The surface this antibody Fv comes to cover is made mostly of loops, with a little helix and strand alongside. It belongs to a ubiquitin-like domain-containing protein from Emiliania huxleyi. All structures and changes in binding described here are computed predictions, not laboratory measurements.

Target sequence: FQIFYRYEGRTKALDVAPSDSILLVMLKIQSKEGVPPGFQRLSYSSKPLEADRTVADYGIKKAATIHV

Starting antibody: VH: EVQLVESGGGLVQPGGSLRLSCAASGFTLRSYEIHWVRQAPGKGLEWVASIFAYSGTTYYADSVKGRFTISADTSKNTAYLQMNSLRAEDTAVYYCARANGGDLQYWGQGTLVTVSS VL: DIQMTQSPSSLSASVGDRVTITCRASQRVYGNNQLAWYQQKPGKAPKLLIYSASTLASGVPSRFSGSRSGTDFTLTISSLQPEDFATYYCQQANSDYTLTFGQGTKVEIK

Predicted complex (target, then binder):
């Protein structure tokens, strides 16, 4: 399903699955923005996201926005 | 809880070699960047090297390129710093740390490396 | 090659004083404000205070603040407390994904 990420004042779409790790999300952002996962700081609803958790673990649903 | 524990420091002569270990617990090391940062006695912090174990991507400070090798064993949740051709100026406390977004939130307690004749 | 210069190298201050430490990058860095501030006490590992130039790390007292003006970054302690006597470091995350630390600023009791 589609979510959005906000990076440097821009919002872009990203396709994810509930079972995707946050690491995989970071890798997808890397392919679009060129920023390595270790230089990404992701948050959702003001909670920092841990790379070894999943999209489902944070309750991230269709059309949610994560911040980079 | 996230923990990093360094080991393997000691006294070594110039030109010698030493391998440091950074044992991680409370997180999956493969999913994060691990950094080595050193501090000479009475001096400031100096970044040394980093690894992202998932991709195998590594980076090195110019002062250690060609002499130091960072690696990881994800099955042991441990990172390593192989230090070869050691010099007196490599004498320092060596910290390992986990990066979050380009900053280092979790640090070990450090291990002392002394390079002396 | 980016150099980070902290000033002052040391300072003496009293409890309750406002303290300002500056970190200057040798070159303009385009993109994100990827500067962090650390506190280190003798015999201890550094502790992250500020990330992204101005964001407080979890559990850090609100008397700490960070700001940026061009290539100048500032750490401010609004009212110095006894536990704040330490050495402070800035750190830049470079565009080539290496890290650079400033040389440190020692804050001592007057």
């Amino acid at each position: 399903f589609q979510i959005f990420y906000r990076y440097e004042g821009r919002t872009k779409a990203l396709d994810v699955a509930p079972s995707d790790s946050i690491l995989l999300v970071m890798l997808k952002i890397q392919s679009k923005e060129g920023v390595p996962p270790g230089f990404q700081r992701l948050s959702y609803s003001s909670k920092p996201l841990e790379a070894d958790r999943t999209v489902a673990d944070y309750g991230i649903k269709k059309a949610a926005t994560i911040h980079v | 809880e996230v923990q990093l524990v360094e080991s393997g420091g000691g006294l070594v002569q110039p030109g010698g070699s030493l391998r440091l270990s950074c044992a991680a617990s409370g997180f999956t090391l493969r999913s994060y960047e691990i950094h080595w940062v050193r501090q000479a006695p009475g001096k400031g912090l100096e970044w040394v090297a980093s690894i992202f174990a998932y991709s195998g991507t590594t980076y090195y400070a110019d002062s250690v390129k060609g002499r130091f090798t960072i690696s990881a064993d994800t099955s042991k949740n441990t990172a390593y710093l192989q230090m070869n051709s050691l010099r007196a100026e490599d004498t320092a406390v060596y910290y390992c740390a986990r990066a979050n977004g380009g900053d280092l939130q979790y640090w070990g307690q450090g291990t002392l490396v002394t390079v002396s004749s | 090659d980016i150099q980070m210069t902290q000033s002052p190298s040391s300072l003496s201050a009293s409890v309750g004083d406002r303290v300002t430490i500056t970190c200057r990058a040798s070159q303009r860095v385009y993109g994100n404000n990827q500067l962090a501030w650390y506190q280190q006490k003798p015999g201890k590992a550094p502790k992250l205070l500020i990330y992204s130039a101005s964001t407080l790390a979890s559990g850090v007292p609100s008397r700490f603040s960070g700001s940026r003006s061009g290539t100048d970054f500032t750490l401010t302690i609004s009212s110095l407390q006894p536990e704040d006597f330490a050495t402070y470091y800035c750190q830049q995350a470079n565009s080539d994904y290496t890290l650079t630390f400033g040389q440190g600023t020692k804050v001592e009791i007057k």

Residues are numbered sequentially along each chain, not by an antibody numbering scheme. Each trial mutates the best design so far, called the reference, and is compared with it. The first reference is the starting antibody, which cannot be placed reliably on the target.

## Trial 1: heavy-chain R98H

What happens when R98H shortens a heavy-chain CDR-H3 arginine whose contacts cannot yet be assigned? Predicted binding is weaker, and the arginine stays. Histidine gives up reach and most of the positive charge, but with neither design reliably placed, no contact explains the result.

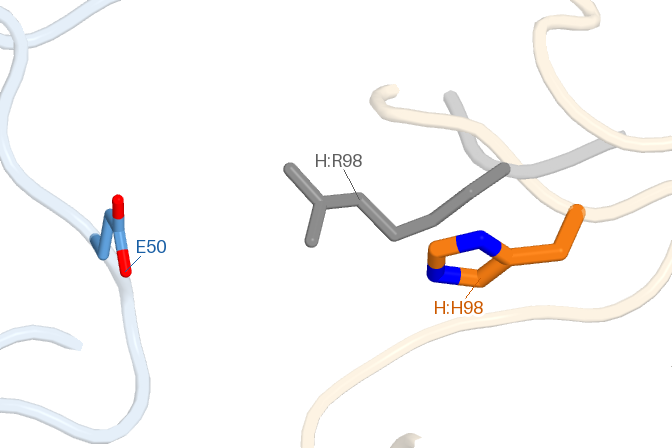
Heavy-chain R98H is shown with target E50, with the old side chain in gray, the new one in orange and the target in blue. These views use one predicted model apiece and draw its polar contacts as dashes; the text goes by what most predictions agree on, which may be fewer bonds.

## Trial 2: heavy-chain A99F

The neighboring heavy-chain alanine has no assignable contacts either, so what does A99F do? It is predicted to be beneficial, and this design becomes the reference. The antibody now takes a definite position, with the new ring against target G38 and F39. The added nonpolar surface probably gives that loop something to rest on.

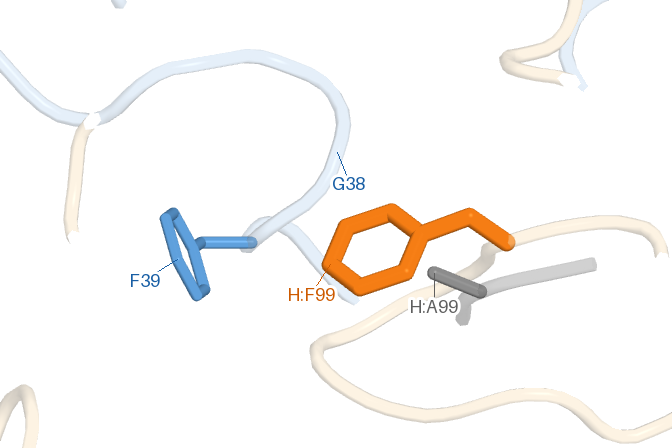
Heavy-chain A99F is shown with target G38 and F39.

## Trial 3: light-chain A93L

Light-chain A93 in CDR-L3 lies against target F39; how does the larger side chain of A93L fare? The mutation is predicted to be deleterious and is dropped. Leucine still meets target F39, and heavy-chain F52 gains contact with target P37, but heavy-chain G102 loses its backbone hydrogen bond to target G38. The extra bulk may shift the loops out of alignment.

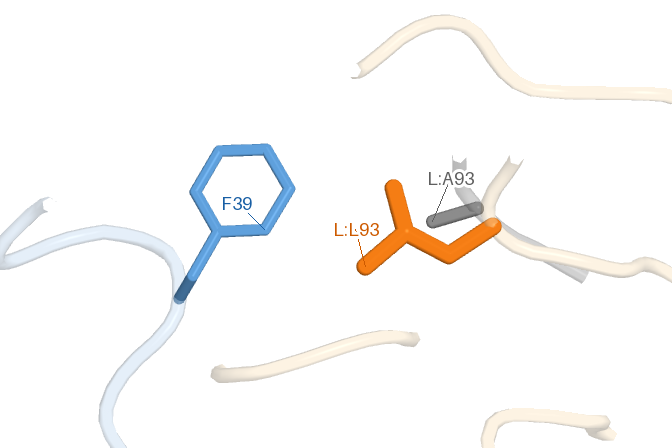
Light-chain A93L is shown with target F39, with the old binder laid onto the new pose.

## Trial 4: heavy-chain T57S + light-chain Q34F

Heavy-chain T57 in CDR-H2 has no lasting target contact, while light-chain Q34 in CDR-L1 only grazes target F39. What follows from T57S + Q34F? Predicted binding is stronger, and both mutations enter the reference. The serine makes no steady contact, whereas the phenylalanine settles against target F39. Aromatic packing is a plausible cause, though this trial cannot separate the two mutations.

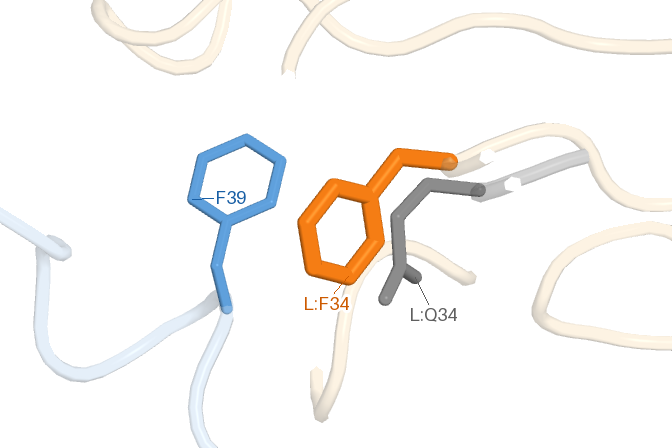
Light-chain Q34F is shown with target F39.

## Trial 5: light-chain A93L

In this new background, light-chain A93 still touches target F39, so what does A93L do now? It is predicted to be severely damaging, and alanine stays. The antibody no longer has a reliable position. Both attempts suggest that there is little room beside the target's ring here, perhaps even less with light-chain F34 present.

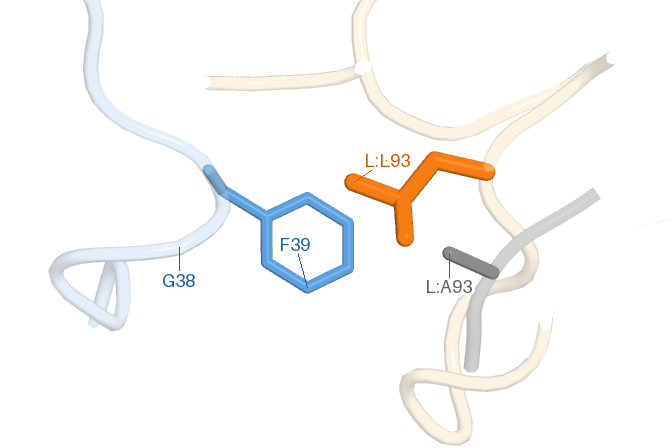
Light-chain A93L is shown with target G38 and F39.

## Trial 6: heavy-chain N100F + light-chain Y30N

Heavy-chain N100 in CDR-H3 hydrogen-bonds through its backbone to target R41, and light-chain Y30 in CDR-L1 rests on target P36 and F39. How does N100F + Y30N compare? Predicted binding is weaker, so neither is kept.

The phenylalanine reaches target M26 and A51, and the bond to target R41 passes to heavy-chain G101. Light-chain N30 makes no steady contact, while light-chain Y97 loses its hydrogen bond and packing with target G38. Either mutation could be responsible.

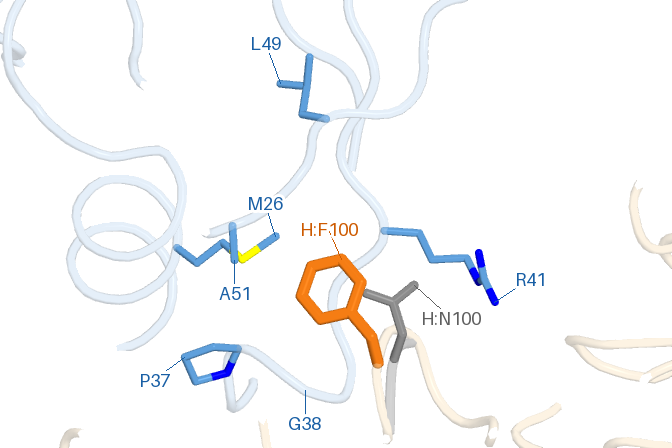
Heavy-chain N100F is shown with target residues including M26, R41 and A51.

## Trial 7: heavy-chain G102D + light-chain Y97V

Heavy-chain G102 in CDR-H3 bonds backbone to backbone with target G38. Light-chain Y97 in CDR-L3 covers target P36, G38 and F39 and also hydrogen-bonds to that glycine's backbone. What comes of G102D + Y97V? The pair is predicted to be highly deleterious and is discarded. No dependable arrangement remains. Aspartate may crowd the backbone contact, and valine lacks tyrosine's ring and hydroxyl, but their effects cannot be told apart.

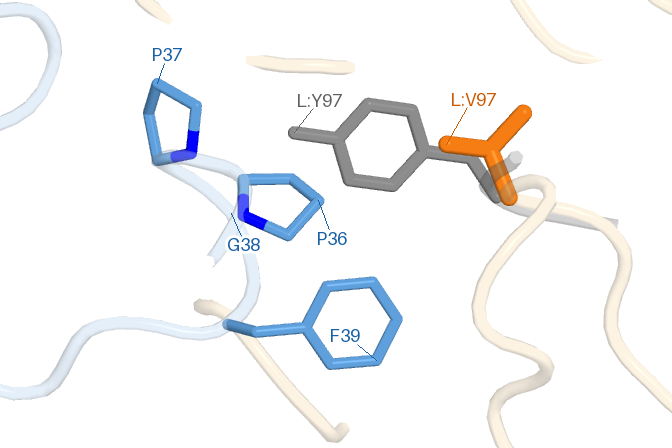
Light-chain Y97V is shown with target P36, P37, G38 and F39, with the variant laid onto the earlier design's pose.

## Trial 8: light-chain Y30S

What if Y30S alone removes the light-chain ring that touches target P36 and F39? The change is predicted to be roughly neutral, and the reference keeps its tyrosine. Serine has no lasting contact, and light-chain Y97 again lets go of target G38. These interactions therefore appear dispensable.

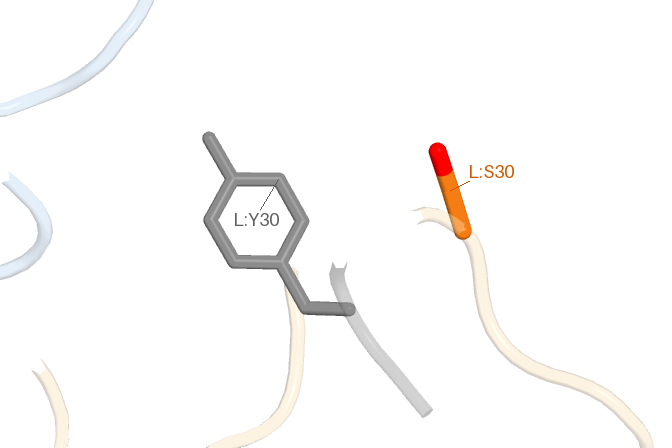
Light-chain Y30S is shown with the old binder laid onto the new pose and no target residue near enough to draw.

## Trial 9: heavy-chain S31T + light-chain Y97G

Heavy-chain S31 in CDR-H1 touches target A51 and D52, and light-chain Y97 lies over target P36, G38 and F39. What is the effect of S31T + Y97G? It is predicted to be damaging, and the reference stands.

Threonine adds contact with target L23, but glycine makes no steady contact, and light-chain Y30 leaves target P36. Target D52 gains a hydrogen bond from heavy-chain T28 while losing its bond and packing with heavy-chain Y32. Removing the tyrosine ring may be the cost, although the rearrangement in CDR-H1 could also matter.

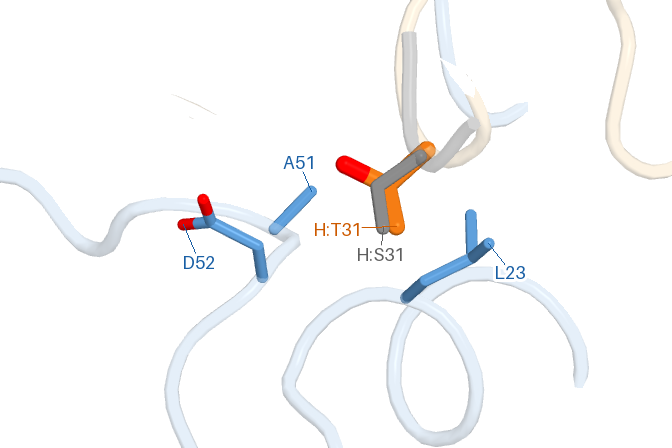
Heavy-chain S31T is shown with target L23, A51 and D52.

## Trial 10: heavy-chain G101S

Heavy-chain G101 in CDR-H3 shares a backbone hydrogen bond with target G38; what happens when G101S gives it a side chain? Predicted binding is weaker, and glycine stays. Serine keeps that bond, adds one to the backbone of target Q40 and touches target R41, so the contacts do not explain the loss. Possibly the loop prefers a conformation that glycine adopts more easily.

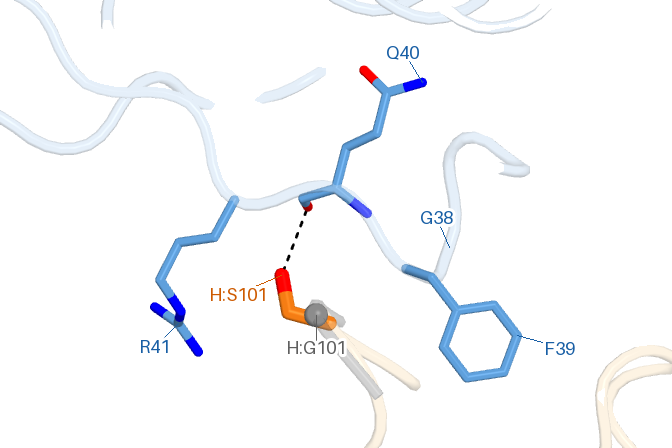
Heavy-chain G101S is shown with target G38, F39, Q40 and R41.

## Trial 11: light-chain S95L

Light-chain S95 in CDR-L3 just brushes target P36 and F39, so how does the nonpolar S95L fare? It is predicted to be deleterious and is set aside. Leucine finds no stable contact, and light-chain Y97 loses its hold on target G38. That same loss was tolerated in trial 8, so the cause remains unclear.

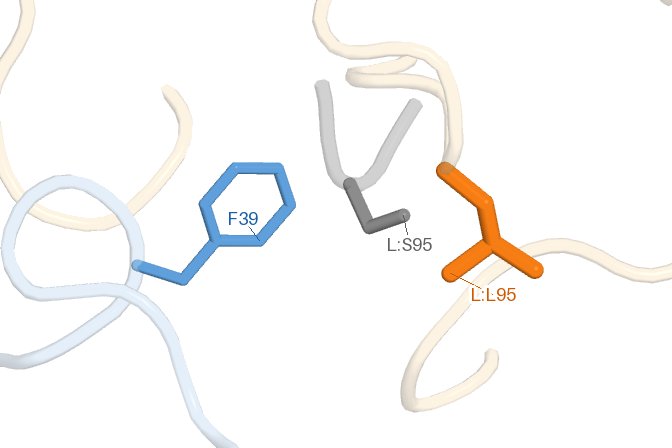
Light-chain S95L is shown with target F39.

## Trial 12: heavy-chain G102L

What does G102L do on its own, at a heavy-chain glycine whose backbone bonds to target G38? Predicted binding is far weaker, and the mutation is rejected. The antibody cannot be placed with confidence. The close approach of the two backbones probably leaves no space for leucine.

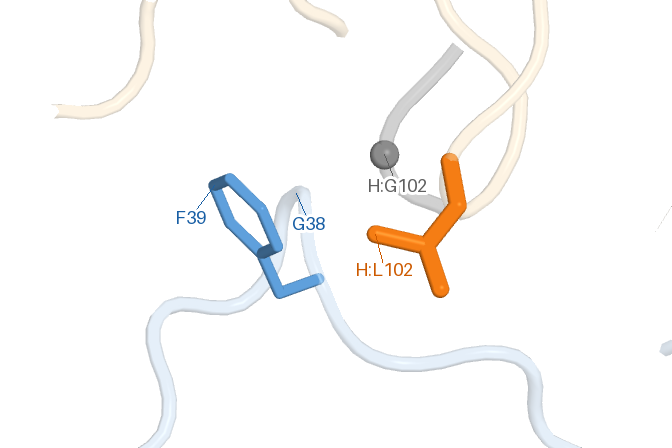
Heavy-chain G102L is shown with target G38 and F39.

## Trial 13: heavy-chain N100T

Heavy-chain N100 hydrogen-bonds to target R41; what changes with N100T? The mutation is predicted to be tolerated, with no clear gain, so the reference is unchanged. Threonine preserves the bond, likely because it is made by the backbone and the new side chain is of similar size.

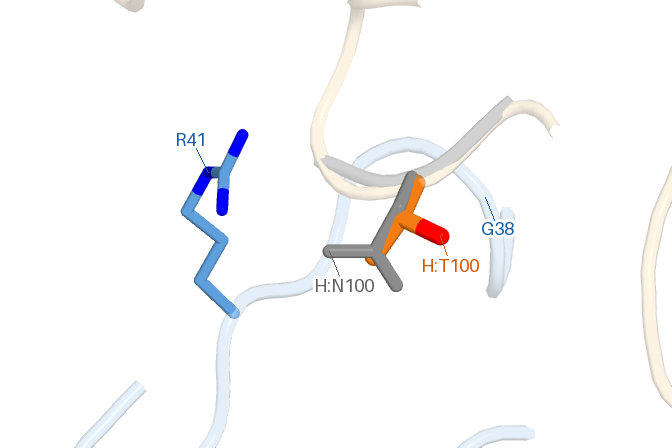
Heavy-chain N100T is shown with target G38 and R41.

## Trial 14: heavy-chain F99I

Heavy-chain F99 sits against target G38 and F39, so what if F99I trades its ring for a branched side chain? This is predicted to be highly advantageous, and the design becomes the reference.

Isoleucine keeps both contacts, while heavy-chain F52 now meets target P37 and light-chain L99 meets target F39. Light-chain Y30 leaves target P36 and F39, and light-chain Y97 loses its hydrogen bond to target G38. Isoleucine plausibly supplies the nonpolar surface that alanine lacked while letting the target seat better than phenylalanine did.

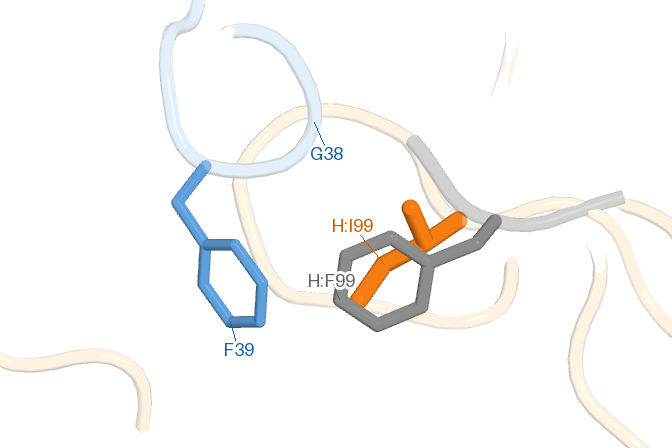
Heavy-chain F99I is shown with target G38 and F39.

## Trial 15: heavy-chain G102T

Heavy-chain G102 still bonds to the backbone of target G38; how does the new reference respond to G102T? The mutation is predicted to be strongly damaging, and glycine remains. Once more, no reliable placement emerges. Charged, nonpolar and small polar replacements have all accompanied this result, which suggests a need for glycine's size or backbone freedom.

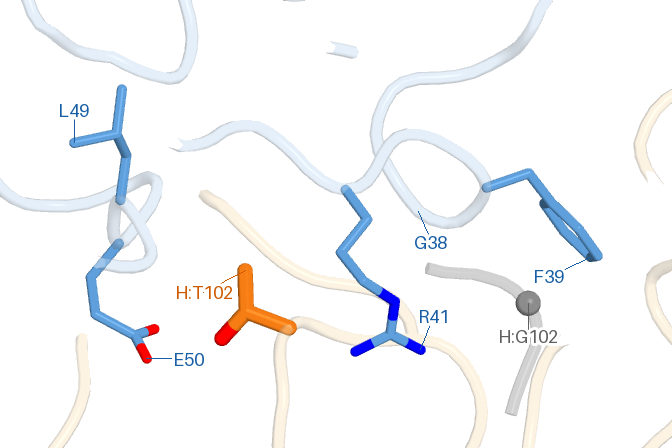
Heavy-chain G102T is shown with target G38, F39, R41, L49 and E50, with the variant laid onto the earlier design's pose.

## Trial 16: light-chain F34Q

Light-chain F34 presses against target F39, so what happens when F34Q restores the original residue? Predicted binding is weaker, and phenylalanine is retained. Glutamine only skims target F39. Heavy-chain E33 gains a hydrogen bond to the backbone of target G38 and light-chain Y30 reaches target V35, but these apparently do not compensate. This reversal isolates one mutation from trial 4 and supports a role for its aromatic packing.

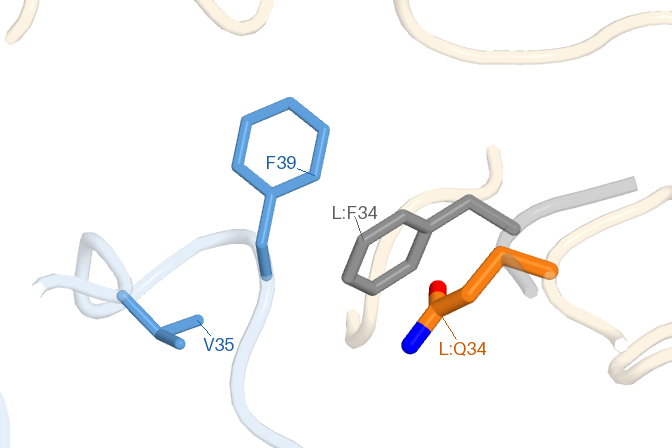
Light-chain F34Q is shown with target V35 and F39.

## The resulting design

The best design overall comes from trial 14 and carries heavy-chain T57S + A99I and light-chain Q34F. Its predicted binding is far stronger than that of the start, and its interface is modelled with confidence.

Final antibody: VH: EVQLVESGGGLVQPGGSLRLSCAASGFTLRSYEIHWVRQAPGKGLEWVASIFAYSGSTYYADSVKGRFTISADTSKNTAYLQMNSLRAEDTAVYYCARINGGDLQYWGQGTLVTVSS VL: DIQMTQSPSSLSASVGDRVTITCRASQRVYGNNFLAWYQQKPGKAPKLLIYSASTLASGVPSRFSGSRSGTDFTLTISSLQPEDFATYYCQQANSDYTLTFGQGTKVEIK

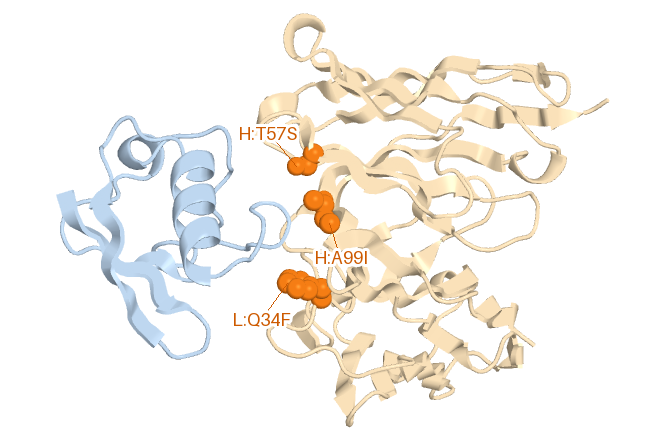
The whole final complex is shown with the target in pale blue, the binder in pale orange and the side chains that differ from the start as orange spheres.

## What this target wants from a binder

The predictions favor a fitted nonpolar enclosure around target F39. It calls for a medium-sized hydrophobic residue like heavy-chain I99, an aromatic one like light-chain F34 and a small one like light-chain A93, with light-chain Y97 and L99 completing it. Beside it, they favor glycine at heavy-chain 101 and 102, whose backbones bond to target G38.

Polar contacts extend the modelled interface. Heavy-chain R98 and D103 form salt bridges with target E50 and R41, respectively, and that target arginine also meets light-chain Y51 and the backbone of heavy-chain N100. Heavy-chain T28, S31 and Y32 engage the target loop from E50 to D52. Elsewhere, the rings of heavy-chain F52 and Y54 together cover target L23, L27 and P37. Most of these positions were never varied alone, so their needs are less certain.

Heavy-chain 100 tolerates threonine and light-chain 30 tolerates serine. The predictions disfavor side chains on the two glycines, leucine at light-chain 93 or 95, and loss of the ring at light-chain 34. Extra contacts alone do not ensure stronger predicted binding, and the fit around target G38 and F39 appears to matter most.